The surface this antibody Fv covers on its target, a DUF3813 family protein from Bacillaceae, is a short loop, the helix ends flanking it and the nearby C-terminal stretch.

Target sequence: MSNQLLQEARTAVELAEQMTQHAVTPEEMQAAQIQVEKARNNLLSAFANSTTAQKEQLEEIQQSLNQIDNEYQ

Starting binder: VH: EVQLVESGGGLVQPGGSLRLSCAASGFNVKYSLMHWVRQAPGKGLEWVAYIKPRGNLKDYADSVKGRFTISADTSKNTAYLQMNSLRAEDTAVYYCARFVFLPTDNQLELKSYWGQGTLVTVSS VL: DIQMTQSPSSLSASVGDRVTITCRASQDINKFLAWYQQKPGKAPKLLIYSASTLQSGVPSRFSGSGSGTDFTLTISSLQPEDFATYYCQQNYSATLTFGQGTKVEIK

Modelled complex:
């Protein structure tokens, strides 16, 4: 269970990426942004409870989330 | 500052082909929903096509489907409209446009960005 | 495709008049309706989005209303700079469509 928060953050960011990638209507974009915020919160929790080794993986996941934010510029 | 600059318009005979370019700056085309909208002389606005490069999503108005192809080169931050089998009714100013829906606390804000347009004339 | 029917096609009005332009969608588009102003030789300018929300920098004499299928743009007191053509646009779907336009002339 020590990796549960890490896996939850990874899954949430992957879902956010998928939803953002396919969003072309206003309602789809709103749903994708809600998922981005959930992923951001999951990532914060995972960082707060992480080992040094987990922090490297979490930084990669954080970079993926940052790229999703480019679609809202 | 967001800028969209169309180019590639000109005079072409019916049945001919032409490729329009939309060079973008101030944002990344890869992650954007990009549109072409045209306006025939003295007529209204007509949506033509969109592309979202990240998801490889695209669609076309029925009036151009099968004849026009929208694409993007993300390394050049540029969208394209390949127009084949051109007809007189395709004569128009072609605008590149970006419509961005930004979530707010209580609704989606729309931002609308347009280029200056490029004229395509299809005539014998 | 979602069809947008705009009326009237043109109108003439005096400075100070109240002007109303209507737009009807062929299906329910909720509130996903925008209004644009276009002056000759220029790209369209966004006035109103989400049916009734005024874009920043647009004068308060412009207002929008409606939801579902019937929408209106109102100019409460027409000014000389309001001579232009106005378009509604549905953005409920990504395959956007515009009304055919309403040309407003000042007399």
């Amino acid at each position: 269970m020590s990796n549960q928060l890490l896996q939850e953050a990874r899954t949430a960011v992957e879902l956010a990426e998928q939803m953002t990638q396919h969003a072309v209507t206003p309602e789809e974009m709103q749903a994708a942004q809600i998922q981005v915020e959930k992923a951001r919160n999951n990532l914060l929790s995972a960082f707060a409870n992480s080992t040094t080794a987990q922090k490297e993986q979490l930084e990669e996941i954080q970079q993926s989330l940052n790229q999703i934010d480019n679609e809202y510029q | 500052e967001v800028q969209l600059v169309e180019s590639g318009g000109g005079l072409v005979q019916p049945g001919g082909s032409l490729r329009l370019s939309c060079a973008a700056s101030g944002f990344n085309v890869k992650y954007s929903l990009m549109h072409w909208v045209r306006q025939a002389p003295g007529k209204g606005l007509e949506w033509v096509a969109y592309i979202k490069p990240r998801g490889n999503l695209k669609d076309y108005a029925d009036s151009v489907k099968g004849r026009f192809t929208i694409s993007a080169d993300t390394s050049k931050n540029t969208a394209y409209l390949q127009m084949n089998s051109l007809r007189a009714e395709d004569t128009a100013v072609y605008y590149c446009a970006r419509f961005v829906f930004l979530p707010t606390d209580n609704q989606l804000e729309l931002k609308s960005y347009w280029g200056q347009g490029t004229l395509v004339t299809v005539s014998s | 495709d979602i069809q947008m029917t705009q009326s009237p096609s043109s109108l003439s009005a005096s400075v100070g008049d109240r002007v109303t332009i209507t737009c009807r969608a062929s299906q329910d588009i909720n509130k996903f309706l925008a209004w644009y102003q276009q002056k000759p030789g220029k790209a369209p300018k966004l006035l109103i989005y989400s049916a009734s929300t005024l874009q920043s920098g647009v004068p308060s004499r412009f207002s929008g209303s409606g939801s579902g299928t019937d929408f209106t743009l109102t100019i409460s007191s027409l000014q000389p700079e309001d001579f232009a053509t106005y378009y509604c646009q549905q953005n409920y779907s990504a395959t956007l469509t515009f009304g055919q336009g309403t040309k407003v002339e000042i007399k």

All structures and outcomes here are computed predictions, untested by experiment. H: and L: mark the binder's heavy and light chains, and unprefixed residues are the target's. Numbering is sequential along each chain. Each mutant is made from, and compared with, the incumbent, the best design so far.

Problem: What does H:Tyr31Arg + H:Leu33Phe do in CDR-H1?

Solution: Predicted affinity falls sharply. The tyrosine rests against Asn70 and Glu71, the leucine against Val24. The mutant cannot be placed reliably, so the cause is unclear.

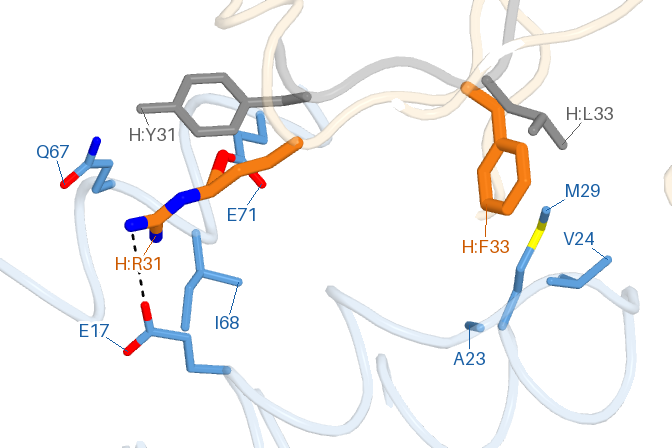
H:Tyr31Arg + H:Leu33Phe near Val24 and Glu71, with old side chains gray, new ones orange and target residues blue. Each close-up shows one of several predicted models, with close polar atoms joined by dashes; the discussion ignores those that don't recur across predictions.

Problem: How does H:Tyr31His + L:Ala94Trp fare?

Solution: Predicted binding is greatly reduced, again without a dependable pose. L:Ala94 in CDR-L3 touches Val24, where tryptophan may not fit, but both mutants so far also remove H:Tyr31.

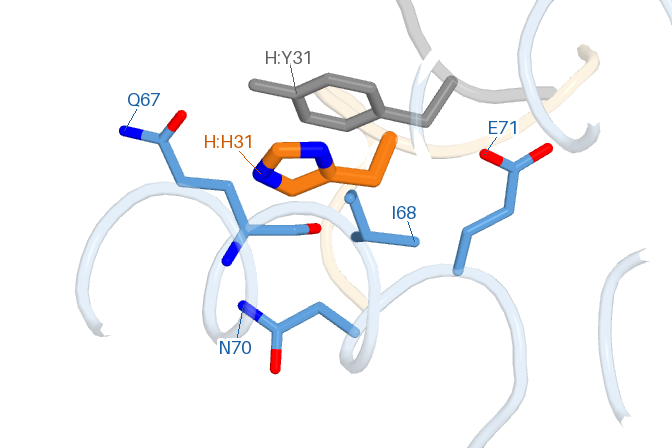
H:Tyr31His near Asn70 and Glu71.

Problem: What follows from L:Phe32Trp in CDR-L1?

Solution: Predicted affinity rises, making this the incumbent. Tryptophan keeps the packing against Pro26 and Glu27, and its ring NH gives Glu27 a hydrogen bond that phenylalanine cannot. This apparently outweighs H:Tyr31 losing touch with Asn70.

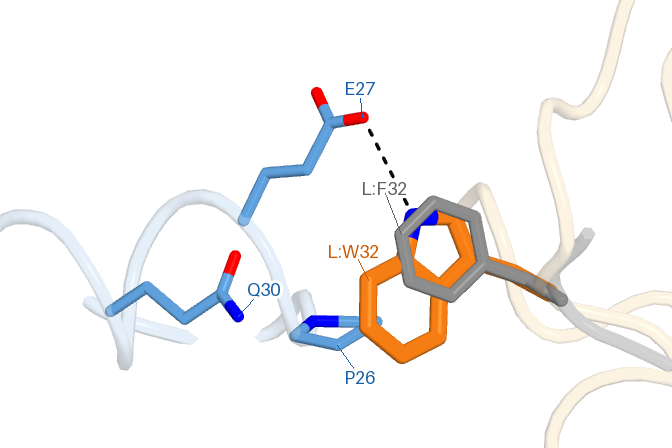
L:Phe32Trp beside Pro26, Glu27 and Gln30.

Problem: What about H:Leu33Pro + H:Gly55Tyr + H:Phe101Glu, spanning the heavy-chain CDRs?

Solution: The calculation strongly disfavors it and yields no reliable pose. Hydrophobic partners of Val24 and Pro26 are replaced, and a large ring supplants glycine near Gln21 and His22. Any of these could be responsible.

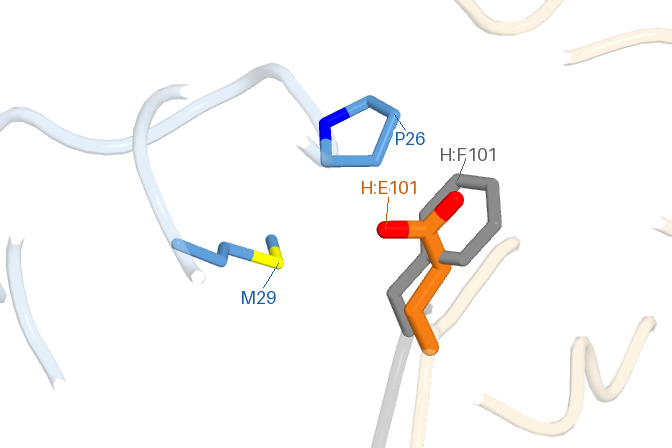
H:Phe101Glu, laid onto the incumbent's pose, near Pro26 and Met29.

Problem: What does H:Arg98Leu do in CDR-H3?

Solution: Predicted binding is reduced. Arginine only grazes Gln73 here, though it hydrogen-bonds to that backbone in the starting complex. Leucine makes no lasting contact, suggesting that the long polar reach matters.

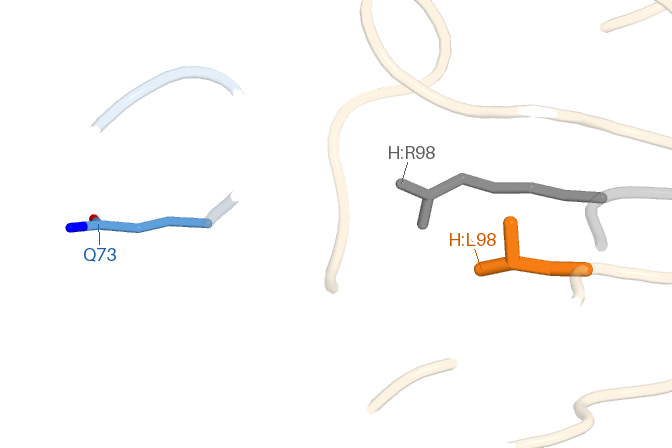
H:Arg98Leu near Gln73.

Problem: How does L:Asn30Ser + L:Tyr92Thr compare?

Solution: Predicted affinity falls. The shorter serine loses asparagine's hydrogen bond to Glu27, and threonine loses tyrosine's faint contact with it. Retreating from this glutamate is the likely cost.

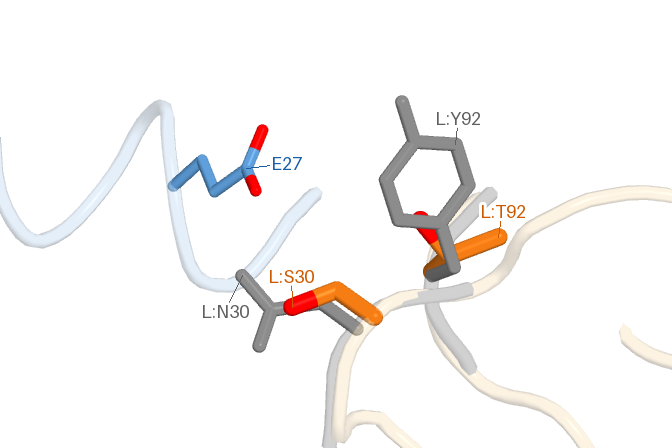
L:Asn30Ser + L:Tyr92Thr around Glu27.

Problem: And L:Asn30Lys alone?

Solution: Predicted binding is essentially unchanged, so the incumbent stays. Packing and a salt bridge replace the hydrogen bond to Glu27, perhaps an even trade because charged groups must shed water to pair.

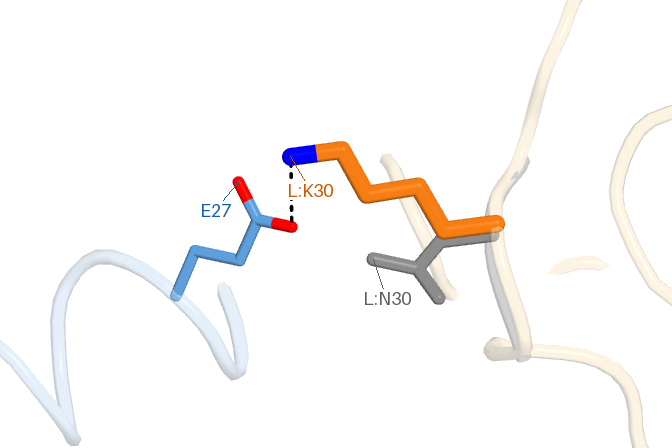
L:Asn30Lys beside Glu27.

Problem: What happens with H:Arg54Ile + H:Phe101Tyr + L:Asn30Lys?

Solution: Predicted binding is improved, and all three are carried forward. Isoleucine in CDR-H2 keeps contact with Gln21 but gives up salt bridges to Glu17 and Glu71. Tyrosine spreads over Val24, Thr25, Pro26 and Met29, where phenylalanine meets only Pro26, and H:Tyr50 and L:Asn91 also gain packing. Lysine pairs with Glu27 but makes little difference alone, so the heavy-chain mutations probably contribute.

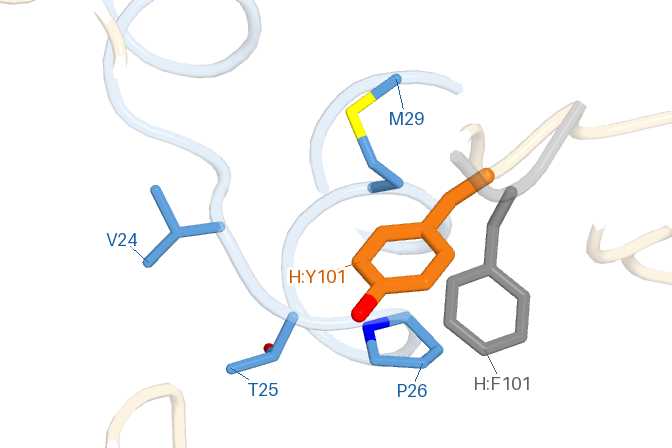
H:Phe101Tyr with Val24, Thr25, Pro26 and Met29.

Problem: Where does H:Ile54Arg + H:Tyr101Phe + L:Asn91Leu lead?

Solution: Predicted affinity falls. Arginine regains Glu71, but the ring's contact shrinks to Pro26, which leucine only brushes. H:Tyr50 and H:Lys52 also leave Val24. The salt bridge seemingly cannot repay the lost packing.

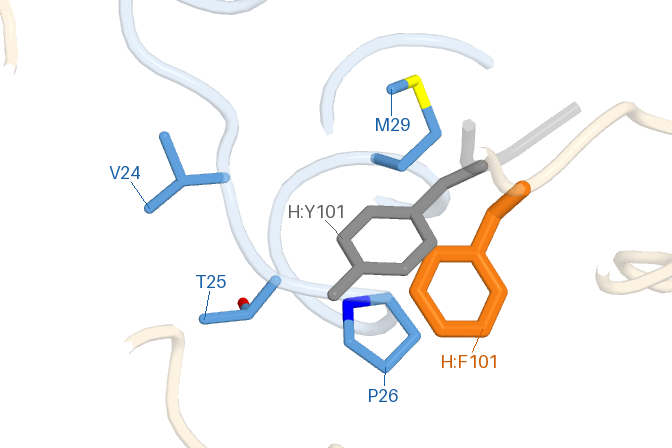
H:Tyr101Phe with Val24, Thr25, Pro26 and Met29.

Problem: What is the effect of H:Pro103Gly + L:Ser93Arg?

Solution: Predicted affinity stays about level, and neither is kept. Proline's packing against Met29, Gln33 and Tyr72 gives way to a hydrogen bond from glycine's backbone to Gln33, while arginine finds no steady partner. The binder shifts, and new CDR-H1 contacts may offset losses at Val24 and Gln73.

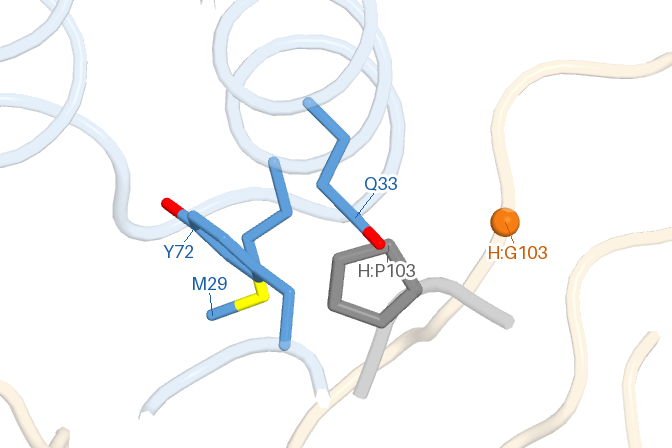
H:Pro103Gly near Met29, Gln33 and Tyr72.

Problem: How does H:Pro53Leu + L:Tyr92Arg fare?

Solution: It is favored by the calculation and becomes the incumbent. Arginine in CDR-L3 turns a glancing contact with Glu27 into a salt bridge, and L:Trp32 recovers its hydrogen bond there. That plausibly explains the gain, although H:Leu53, with no steady target contact, could help by reshaping CDR-H2.

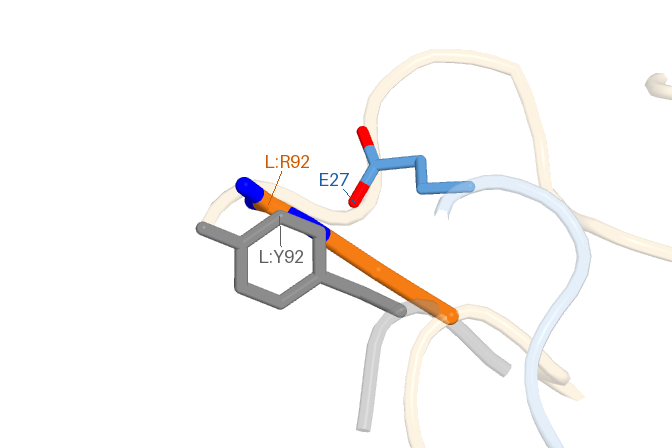
L:Tyr92Arg beside Glu27.

Problem: What comes of H:Arg98Asp + H:Tyr101Phe + L:Asn91Thr?

Solution: Predicted binding is reduced. Aspartate bonds to Tyr72 instead of the Gln73 backbone, phenylalanine trades Thr25 for Gln30 and Gln33, and threonine stays against Pro26. L:Trp32 also loses its hydrogen bond. No single mutation can be blamed.

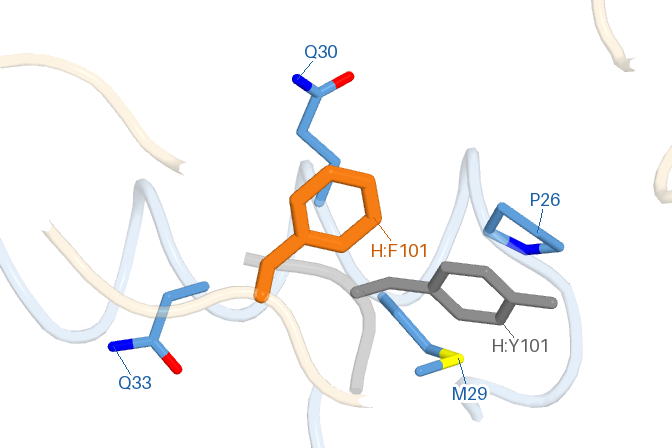
H:Tyr101Phe near Pro26, Met29, Gln30 and Gln33, with the incumbent laid onto the new pose.

Problem: What about H:Ile54Arg + H:Tyr101Phe + L:Arg92Leu?

Solution: Predicted affinity falls steeply. The Glu71 salt bridge returns, but phenylalanine lets go of Thr25 and Met29, and uncharged leucine cannot pair with Glu27. Losing packing and charge pairing together probably compounds the damage.

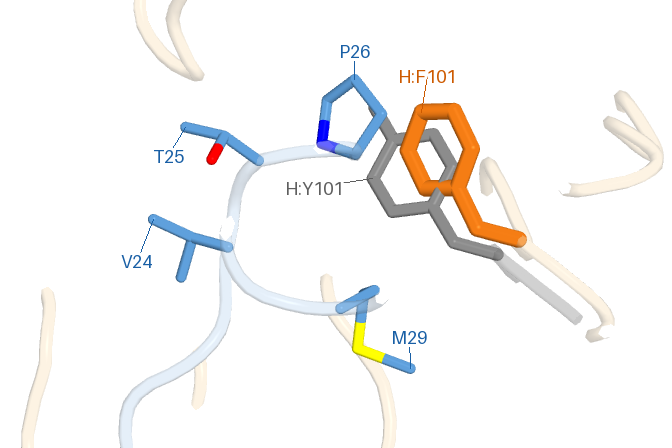
H:Tyr101Phe near Val24, Thr25, Pro26 and Met29.

Problem: How does H:Asn28Lys + H:Leu57Ile + H:Arg98Leu compare?

Solution: It is heavily disfavored by the calculation. Neither residue at H:28 engages the target, and isoleucine keeps His22 while adding Val24. Leucine at H:98, already disfavored alone, forfeits the Gln73 bond. H:Tyr50 and H:Lys52 lose Val24 and H:Tyr101 loses Thr25, which may deepen the drop.

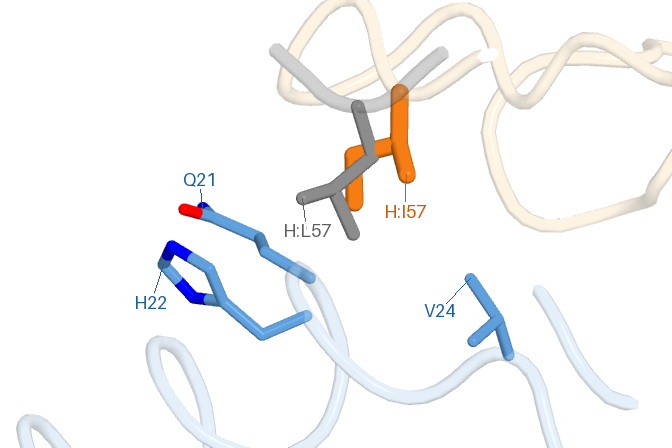
H:Leu57Ile near Gln21, His22 and Val24.

Problem: What does H:Leu57Tyr do in CDR-H2?

Solution: Predicted affinity falls. Tyrosine adds a hydrogen bond to His22 and reaches Val24, yet the same three binder residues lose their hold on Val24 and Thr25. A local gain seems to unsettle the surrounding fit.

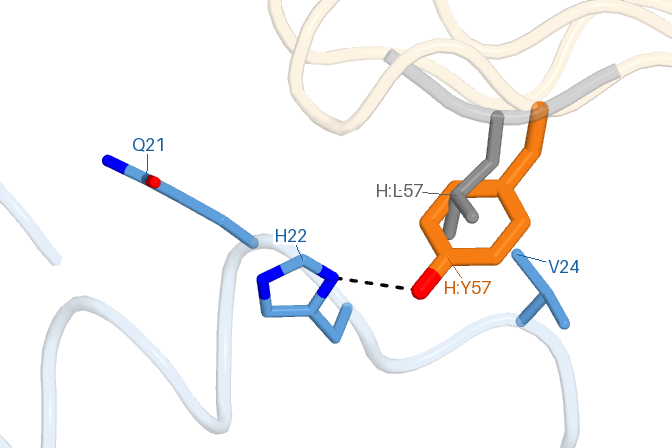
H:Leu57Tyr near Gln21, His22 and Val24.

Problem: What happens with L:Trp32Asp?

Solution: Predicted binding is greatly reduced. A ring that covers Pro26, Glu27 and Gln30 and donates a hydrogen bond becomes a negative charge beside Glu27. The binder shifts, probably through both repulsion and lost packing.

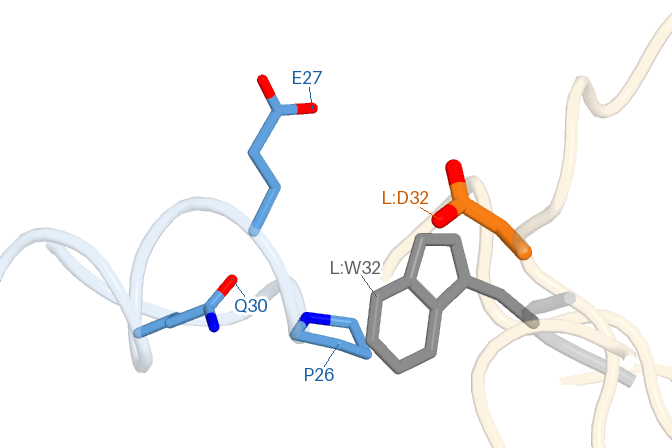
L:Trp32Asp beside Pro26, Glu27 and Gln30.

Problem: What follows from H:Leu108Ile + L:Lys30Arg?

Solution: Predicted binding is about unchanged, and the incumbent stays. Both mutations conserve the chemistry: isoleucine in CDR-H3 keeps Pro26 and Gln30 while adding Met29, and arginine retains the Glu27 salt bridge.

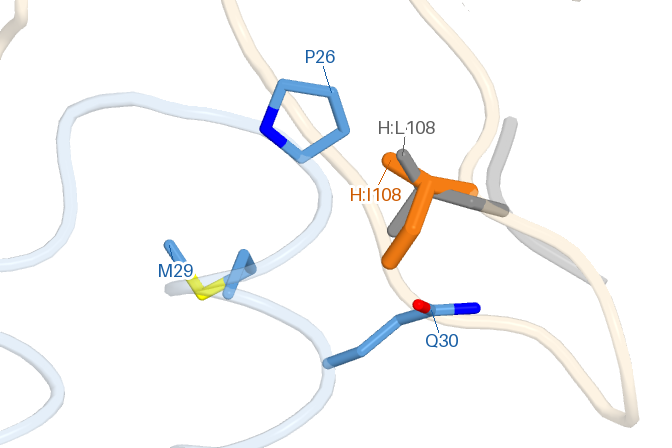
H:Leu108Ile near Pro26, Met29 and Gln30.

The best design overall carries H:Pro53Leu + H:Arg54Ile + H:Phe101Tyr + L:Asn30Lys + L:Phe32Trp + L:Tyr92Arg. Its predicted binding is greatly improved over the start, with a confidently modelled interface.

Final binder: VH: EVQLVESGGGLVQPGGSLRLSCAASGFNVKYSLMHWVRQAPGKGLEWVAYIKLIGNLKDYADSVKGRFTISADTSKNTAYLQMNSLRAEDTAVYYCARFVYLPTDNQLELKSYWGQGTLVTVSS VL: DIQMTQSPSSLSASVGDRVTITCRASQDIKKWLAWYQQKPGKAPKLLIYSASTLQSGVPSRFSGSGSGTDFTLTISSLQPEDFATYYCQQNRSATLTFGQGTKVEIK

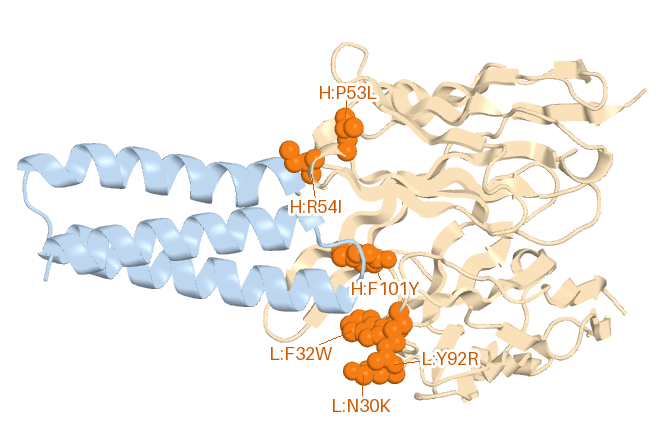
The final complex, with the target pale blue, the binder pale orange and side chains that differ from the start as orange spheres.

The predictions favor a binder that meets Glu27 with hydrogen-bond donors and positive charge. Tryptophan at L:32 has the clearest support, arginine at L:92 is favored as part of a pair, and L:30 accepts asparagine, lysine or arginine. They also favor close packing from Val24 to Met29, with tyrosine at H:101 supported by H:Tyr50, H:Lys52 and an aliphatic side chain at H:108. Around the edge, the favored design has isoleucine at H:54 against Gln21, leucine at H:57 against His22 and arginine at H:98 reaching the Gln73 backbone.

The calculation argues against negative charge beside Glu27, shortening H:Arg98, and adding contacts that loosen the packing on Val24 and Thr25. Keeping H:Tyr31, H:Leu33 and the small H:Gly55 and L:Ala94 also looks prudent, though that evidence comes only from combined mutations with uncertain poses.